The starting design was an 85-residue, four-helix minibinder modelled against a largely helical portion of primosomal protein N from Bacillales.

Target sequence: MTDRYPEIDEVIAYIHKNIYDPLPLSTLASYIGYSPYHFSRIFKDRVGIPPLYYVSSLRLEKAKDLLLNTHFNIREIALEVGQQSLGTFTTRFTERVA

Starting binder sequence: SNGIREALKVAFDSEEDQRILMDVYRALDAAGDYEPETVRASFKAALKALGKKHGIKEIENIELDDDDLVALVIIVGLLVQRADN

All structures and outcomes described here came from structure prediction, not measurement, and may not reflect real binding.

The binder's first helix lay against target Lys64, Leu67, Leu68 and Ile74. Its second helix, the following loop and the start of the third helix gathered around target Phe89, Phe93 and Arg96. Its fourth helix ran along the site, from target Arg75 and Val97 at one end to Leu60 and Tyr53 at the other. Each candidate was made from, and compared with, the best design so far, here called the working design. Mutations are numbered on the binder.

For the candidate carrying Phe12→Val, association with the target was predicted to be disfavored relative to the starting design. Phe12, on the first helix, had rested against target Lys64 and Leu67, whereas valine reached only Lys64. Binder Leu78 also lost target Leu60, although a few contacts formed elsewhere. The shorter side chain probably left part of this nonpolar surface uncovered, and phenylalanine was retained.

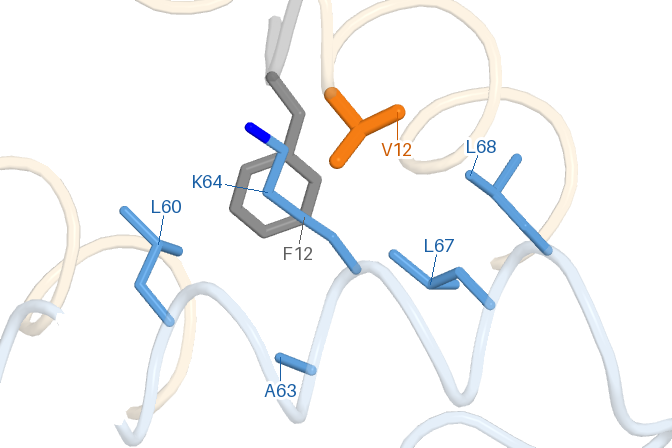
Phe12→Val near target Leu60, Lys64 and Leu67, with the old side chain in gray, the new one in orange and target residues in blue. In every panel, a dashed line is a polar contact in that particular model; the text goes by what most predictions agree on, which may be fewer bonds.

Following Leu8→Lys, the binder was expected to bind far more weakly. Leu8, one helical turn from Phe12, had nestled against target Leu67 and Ile74, and with lysine in its place no reliable complex emerged. Burying a charge between two aliphatic side chains is costly, which plausibly accounted for the loss.

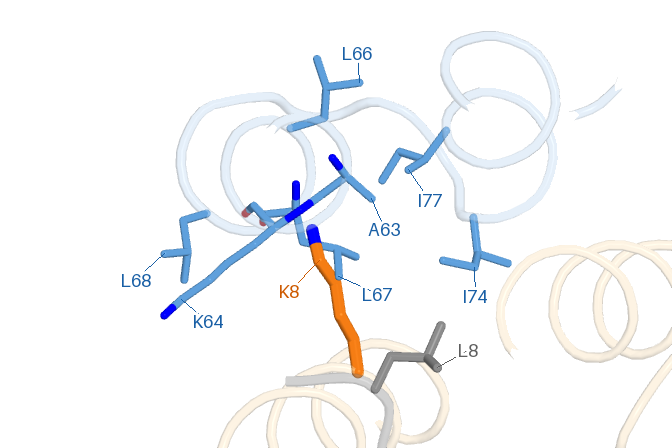
Leu8→Lys, overlaid on the earlier design's pose, near target Leu67, Ile74 and Ile77.

Leu8→Lys/Val39→Thr rendered the binder much less potent in the prediction, again without a dependable binding arrangement. Val39, on the third helix, had contacted target Phe93, and threonine offered a similar shape with a hydroxyl in place of a methyl. Because the lysine alone had already been so damaging, the effect of the threonine could not be judged.

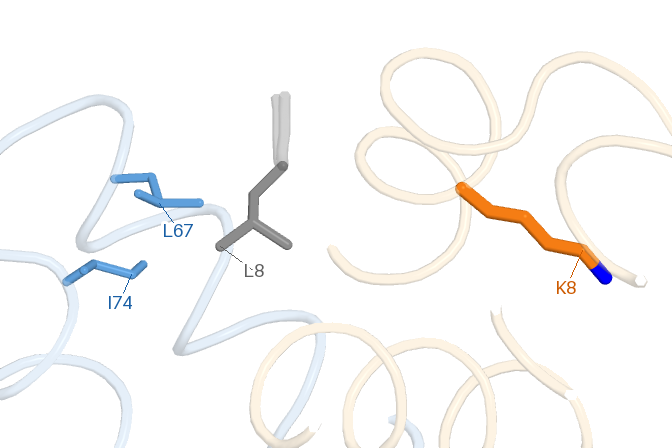
Leu8→Lys from the double mutant, overlaid on the earlier design's pose, with target Leu67 and Ile74.

Following Arg5→Asn/Ile74→Gly, predicted affinity for the target increased. On the first helix, Asn5 preserved the arginine's contact with target Leu67 and its hydrogen bond to the backbone of target Phe72, giving up the one to the Leu67 backbone. On the fourth helix, binder Ile74 had lain against target Ala78, Leu86 and Thr94, while glycine only grazed target Thr90. Despite these and a few other losses, binder Asp68 gained a contact with target Ile74 and a salt bridge to target Arg75, and binder Tyr34 reached target Arg96. Removing bulk may have let the fourth helix settle differently, but neither mutation was tested alone. Both entered the working design.

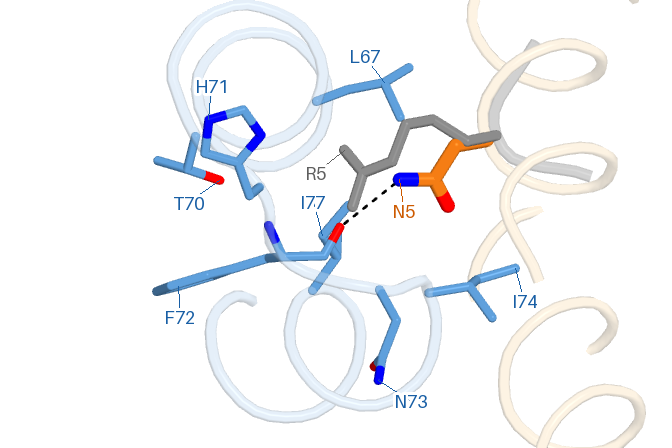
Arg5→Asn with target Leu67, Phe72, Asn73 and Ile74.

The Asp29→Arg/Tyr34→Ile candidate probably bound worse, according to the model. At position 29, on the second helix, arginine touched target Phe89 as aspartate had. In the adjoining loop, isoleucine kept the tyrosine's contacts with target Phe89 and Arg96 but exchanged Arg92 for Phe93, and binder Val73 lost target Phe89. Either the loss of the aromatic ring or the added positive charge near the target's arginines could have been responsible.

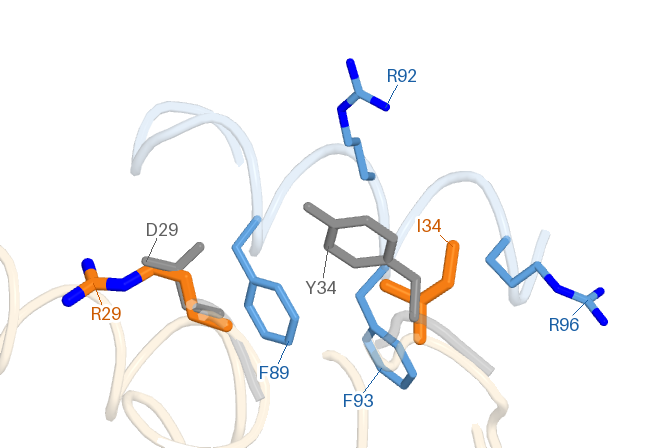
Tyr34→Ile and Asp29→Arg with target Phe89, Arg92, Phe93 and Arg96.

With Asp29→Leu/Gln81→Ser, predicted affinity was compromised. Leu29 still met target Phe89, and Ser81, late in the fourth helix, hydrogen-bonded to target Ser56, which the glutamine had simply leaned against. However, binder Tyr25 lost its hydrogen bond to the backbone of target Thr90, and binder Tyr34 lost target Arg96. These losses may have outweighed the new bond, though they could not be assigned to either mutation.

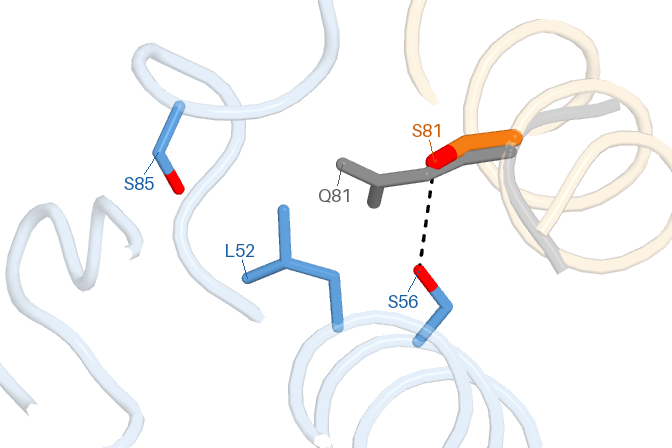
Gln81→Ser with target Leu52, Ser56 and Ser85.

For the candidate carrying Asn5→Trp/Glu35→Ser, association was predicted to be strongly disfavored, and the binder could not be placed with confidence. Asn5 had fitted beside target Leu67 and bonded to the backbone of target Phe72, while Glu35, in the loop, had paired with target Arg96. Tryptophan may have fitted poorly at the first site, and serine could not supply the charge at the second.

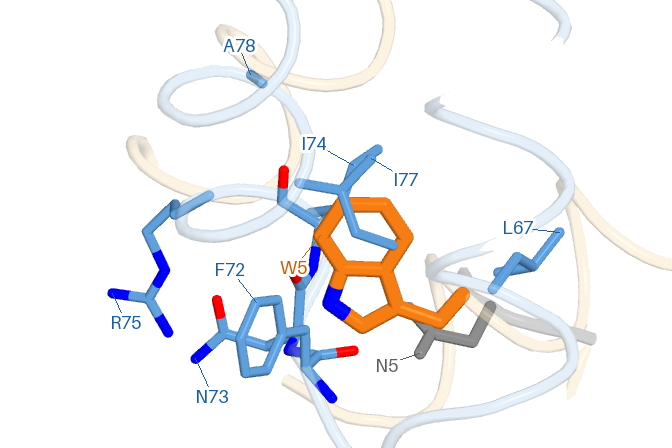
Asn5→Trp, overlaid on the earlier design's pose, near target Leu67, Phe72 and Ile74.

Following Asp68→Leu, modelled binding was far weaker. Asp68, early in the fourth helix, had contacted target Ile74 and formed a salt bridge with target Arg75, whereas leucine merely brushed target Leu67. Binder Asp67 paired with Arg75 instead, but binder Ile4 and Leu8 lost target Ile74, and binder Asn5 lost its backbone hydrogen bond. The aspartate thus appeared to help hold the first helix in position as well.

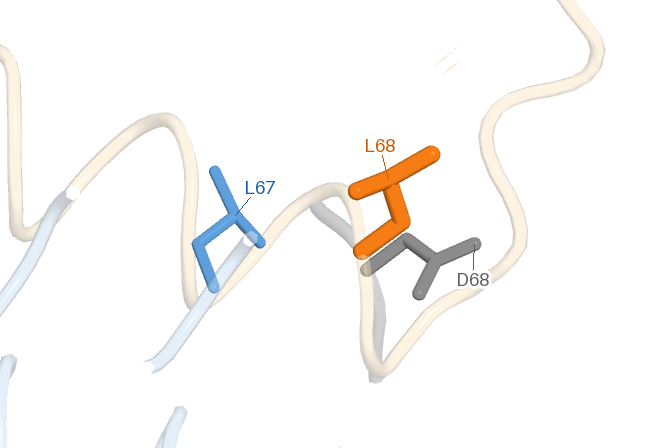
Asp68→Leu with target Leu67, the old binder overlaid on the new pose.

Arg82→Tyr rendered the binder far less potent in the model. Near the end of the fourth helix, tyrosine kept the arginine's contacts with target Tyr53, Ser57 and Leu60, added Ser56 and hydrogen-bonded to Tyr53. Elsewhere, binder Val70 lost target Thr94 and binder Val39 gained target Phe89. These contacts did not explain so large a decline.

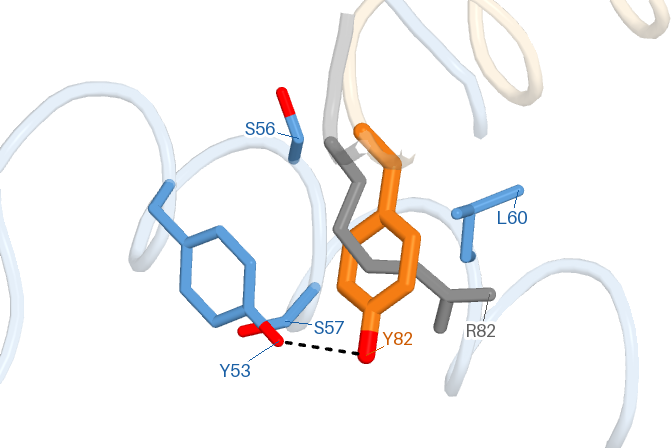
Arg82→Tyr with target Tyr53, Ser56, Ser57 and Leu60.

Following Leu50→Tyr/Glu60→Val, computed affinity decreased sharply, and no credible complex was obtained. Neither binder Leu50, on the third helix, nor binder Glu60, in the subsequent loop, had been in consistent contact with the target. The effect was therefore presumably indirect, perhaps a disturbance of the binder's own fold.

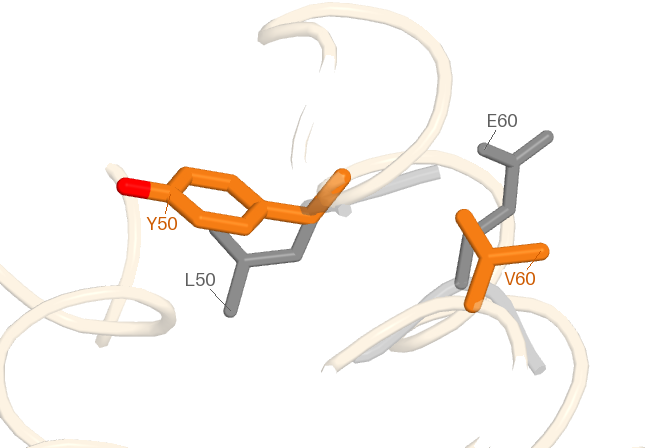
Leu50→Tyr and Glu60→Val, overlaid on the earlier design's pose, with no target residue near enough to be drawn.

The Lys9→Met/Asp68→Ala candidate probably bound much worse, the prediction yielding no trustworthy placement. Lys9, on the first helix, had lain along target Leu67 and Leu68, a role that methionine might in principle have filled. Alanine removed the charge that paired with target Arg75. In view of Asp68→Leu, this was the likelier cause, although the methionine could not be excluded.

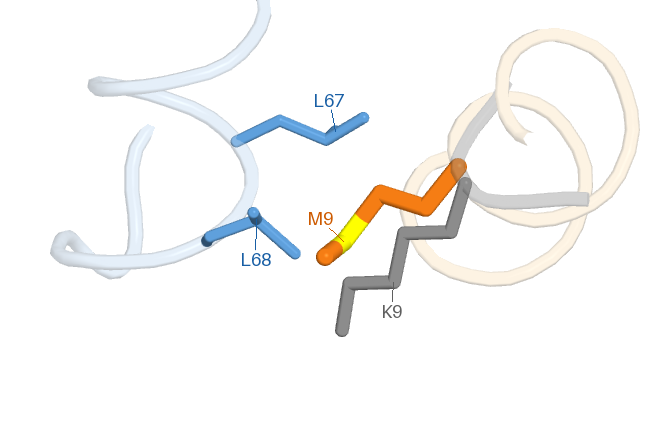
Lys9→Met, overlaid on the earlier design's pose, with target Leu67 and Leu68.

With Ala71→Asn, predicted affinity was severely compromised. Ala71, on the fourth helix, had sat against target Ile74 and Arg75, and the mutant had no well-defined binding mode. A space suited to a methyl group probably could not accommodate a larger, polar amide.

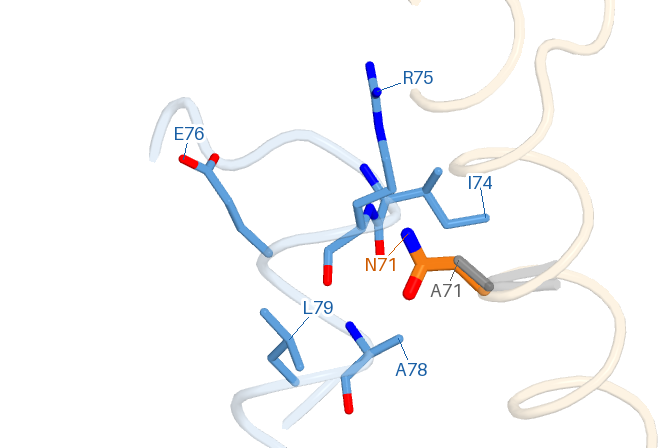
Ala71→Asn, overlaid on the earlier design's pose, near target Ile74, Arg75 and Ala78.

For the candidate carrying Leu8→Ile/Ala71→Glu, modelled association was heavily disfavored, and the position of the binder was uncertain. Both original residues had contacted target Ile74. Isoleucine preserved the nonpolar character of position 8 but changed its branching, while glutamate brought bulk and charge to position 71. The nearby target Arg75 evidently did not rescue the pair, and crowding at position 71 would agree with the asparagine result.

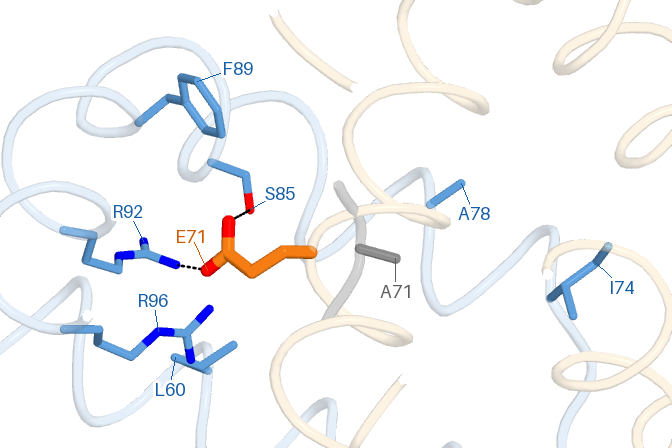
Ala71→Glu with target residues including Ile74, Ala78 and Phe89.

Following Ala71→Trp, the binder was predicted to bind far more weakly. The alanine's close fit against target Ile74 and Arg75 gave way to no dependable arrangement at all. Since a largely nonpolar ring had fared as poorly as the amide and the acid, size seemed the common problem.

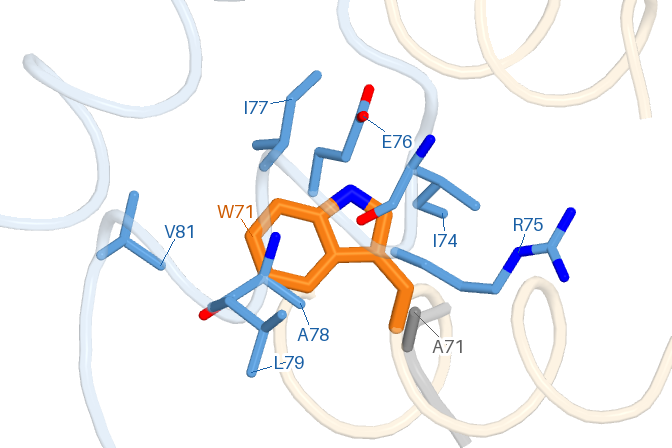
Ala71→Trp, overlaid on the earlier design's pose, near target Ile74, Arg75, Ile77 and Ala78.

Tyr25→Arg/Val73→Leu rendered the binder much less potent by prediction. Tyr25, on the second helix, had lain against target Phe89 and hydrogen-bonded to both the side chain and backbone of target Thr90. Val73, on the fourth, had touched target Phe89, Thr90 and Phe93. Neither replacement maintained contact with the target, and binder Leu28, Asp29 and Tyr34 all lost target Phe89. The cluster around that ring appeared to depend on one or both original residues.

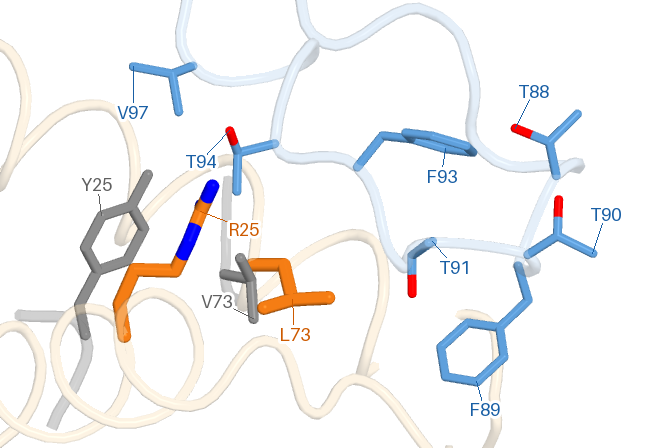
Tyr25→Arg and Val73→Leu with target Phe89, Thr90, Phe93 and Thr94.

Following Leu79→Met, computed affinity increased. Methionine, on the fourth helix, rested against target Leu60 just as leucine had, so the contacts alone did not explain the gain. Its flexible, unbranched chain may have fitted that nonpolar surface more closely. The mutation was carried into the working design.

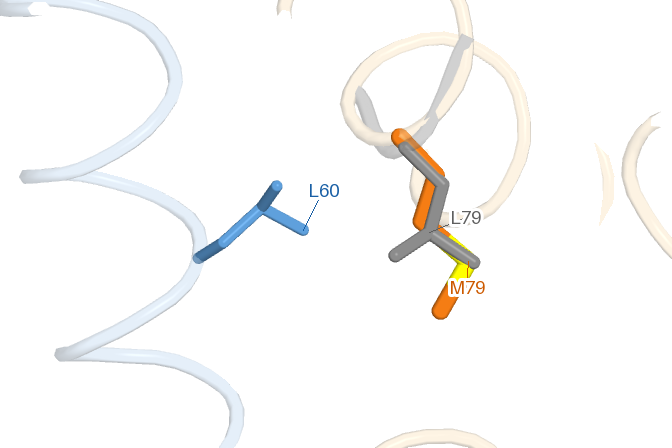
Leu79→Met with target Leu60.

The Phe12→Tyr/Asp68→Trp candidate probably bound far worse, as modelled. Tyr12 kept target Leu60 and Lys64 and hydrogen-bonded to the Lys64 backbone, but lost Leu67. Trp68 contacted target Leu67 and Ile74 without the salt bridge to Arg75, which passed to binder Asp67. Binder Ile4 lost target Ile74, and binder Asn5 lost target Leu67 and Phe72. The resemblance to Asp68→Leu pointed to position 68, although the tyrosine was not tested separately.

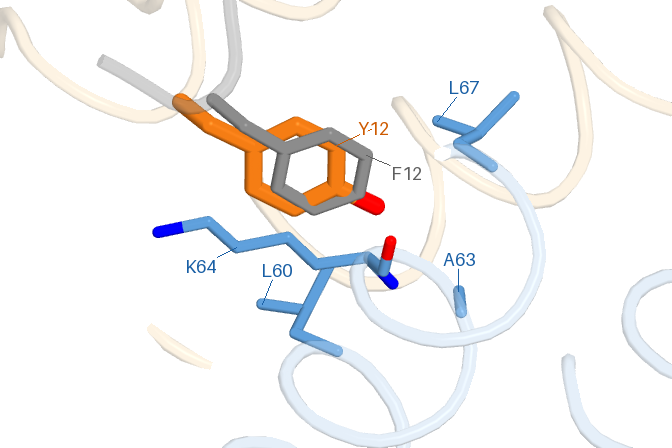
Phe12→Tyr with target Leu60, Ala63, Lys64 and Leu67.

The best design overall therefore carried Arg5→Asn/Ile74→Gly/Leu79→Met. It was predicted to bind far better than the starting design, with a confidently modelled interface.

Final binder sequence: SNGINEALKVAFDSEEDQRILMDVYRALDAAGDYEPETVRASFKAALKALGKKHGIKEIENIELDDDDLVALVGIVGLMVQRADN

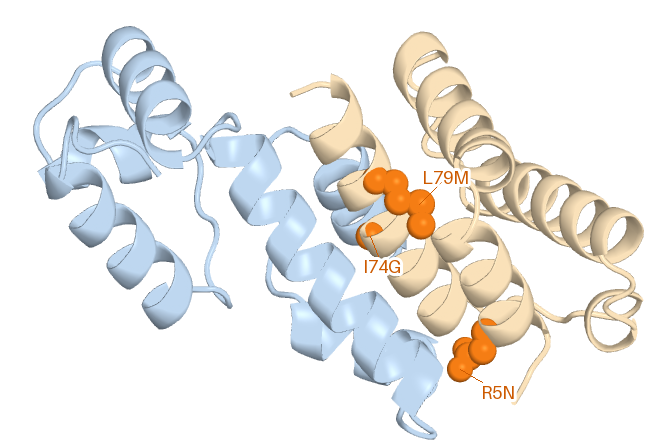
The final complex, with the target in pale blue, the binder in pale orange and the side chains that differ from the start as orange spheres.

For this target, the predictions favored closely fitted nonpolar contacts bordered by complementary charges. The surface formed by target Leu60, Lys64, Leu67 and Ile74 was best served by leucine at binder position 8, phenylalanine at 12 and methionine at 79. Target Ile74 and Arg75 called for a small residue at 71 and aspartate at 68, whose salt bridge appeared together with Asn5 and Gly74. Around target Phe89, Thr90, Phe93 and Arg96, the favored binder kept Tyr25, Tyr34, Val73 and the acidic Glu35, though these were only mutated alongside other residues. The changes to avoid were a positive charge at 8, a smaller side chain at 12, added bulk at 71, loss of the acid at 68 and tyrosine in place of Arg82. Neither additional contacts nor distance from the interface guaranteed that a mutation would preserve predicted binding.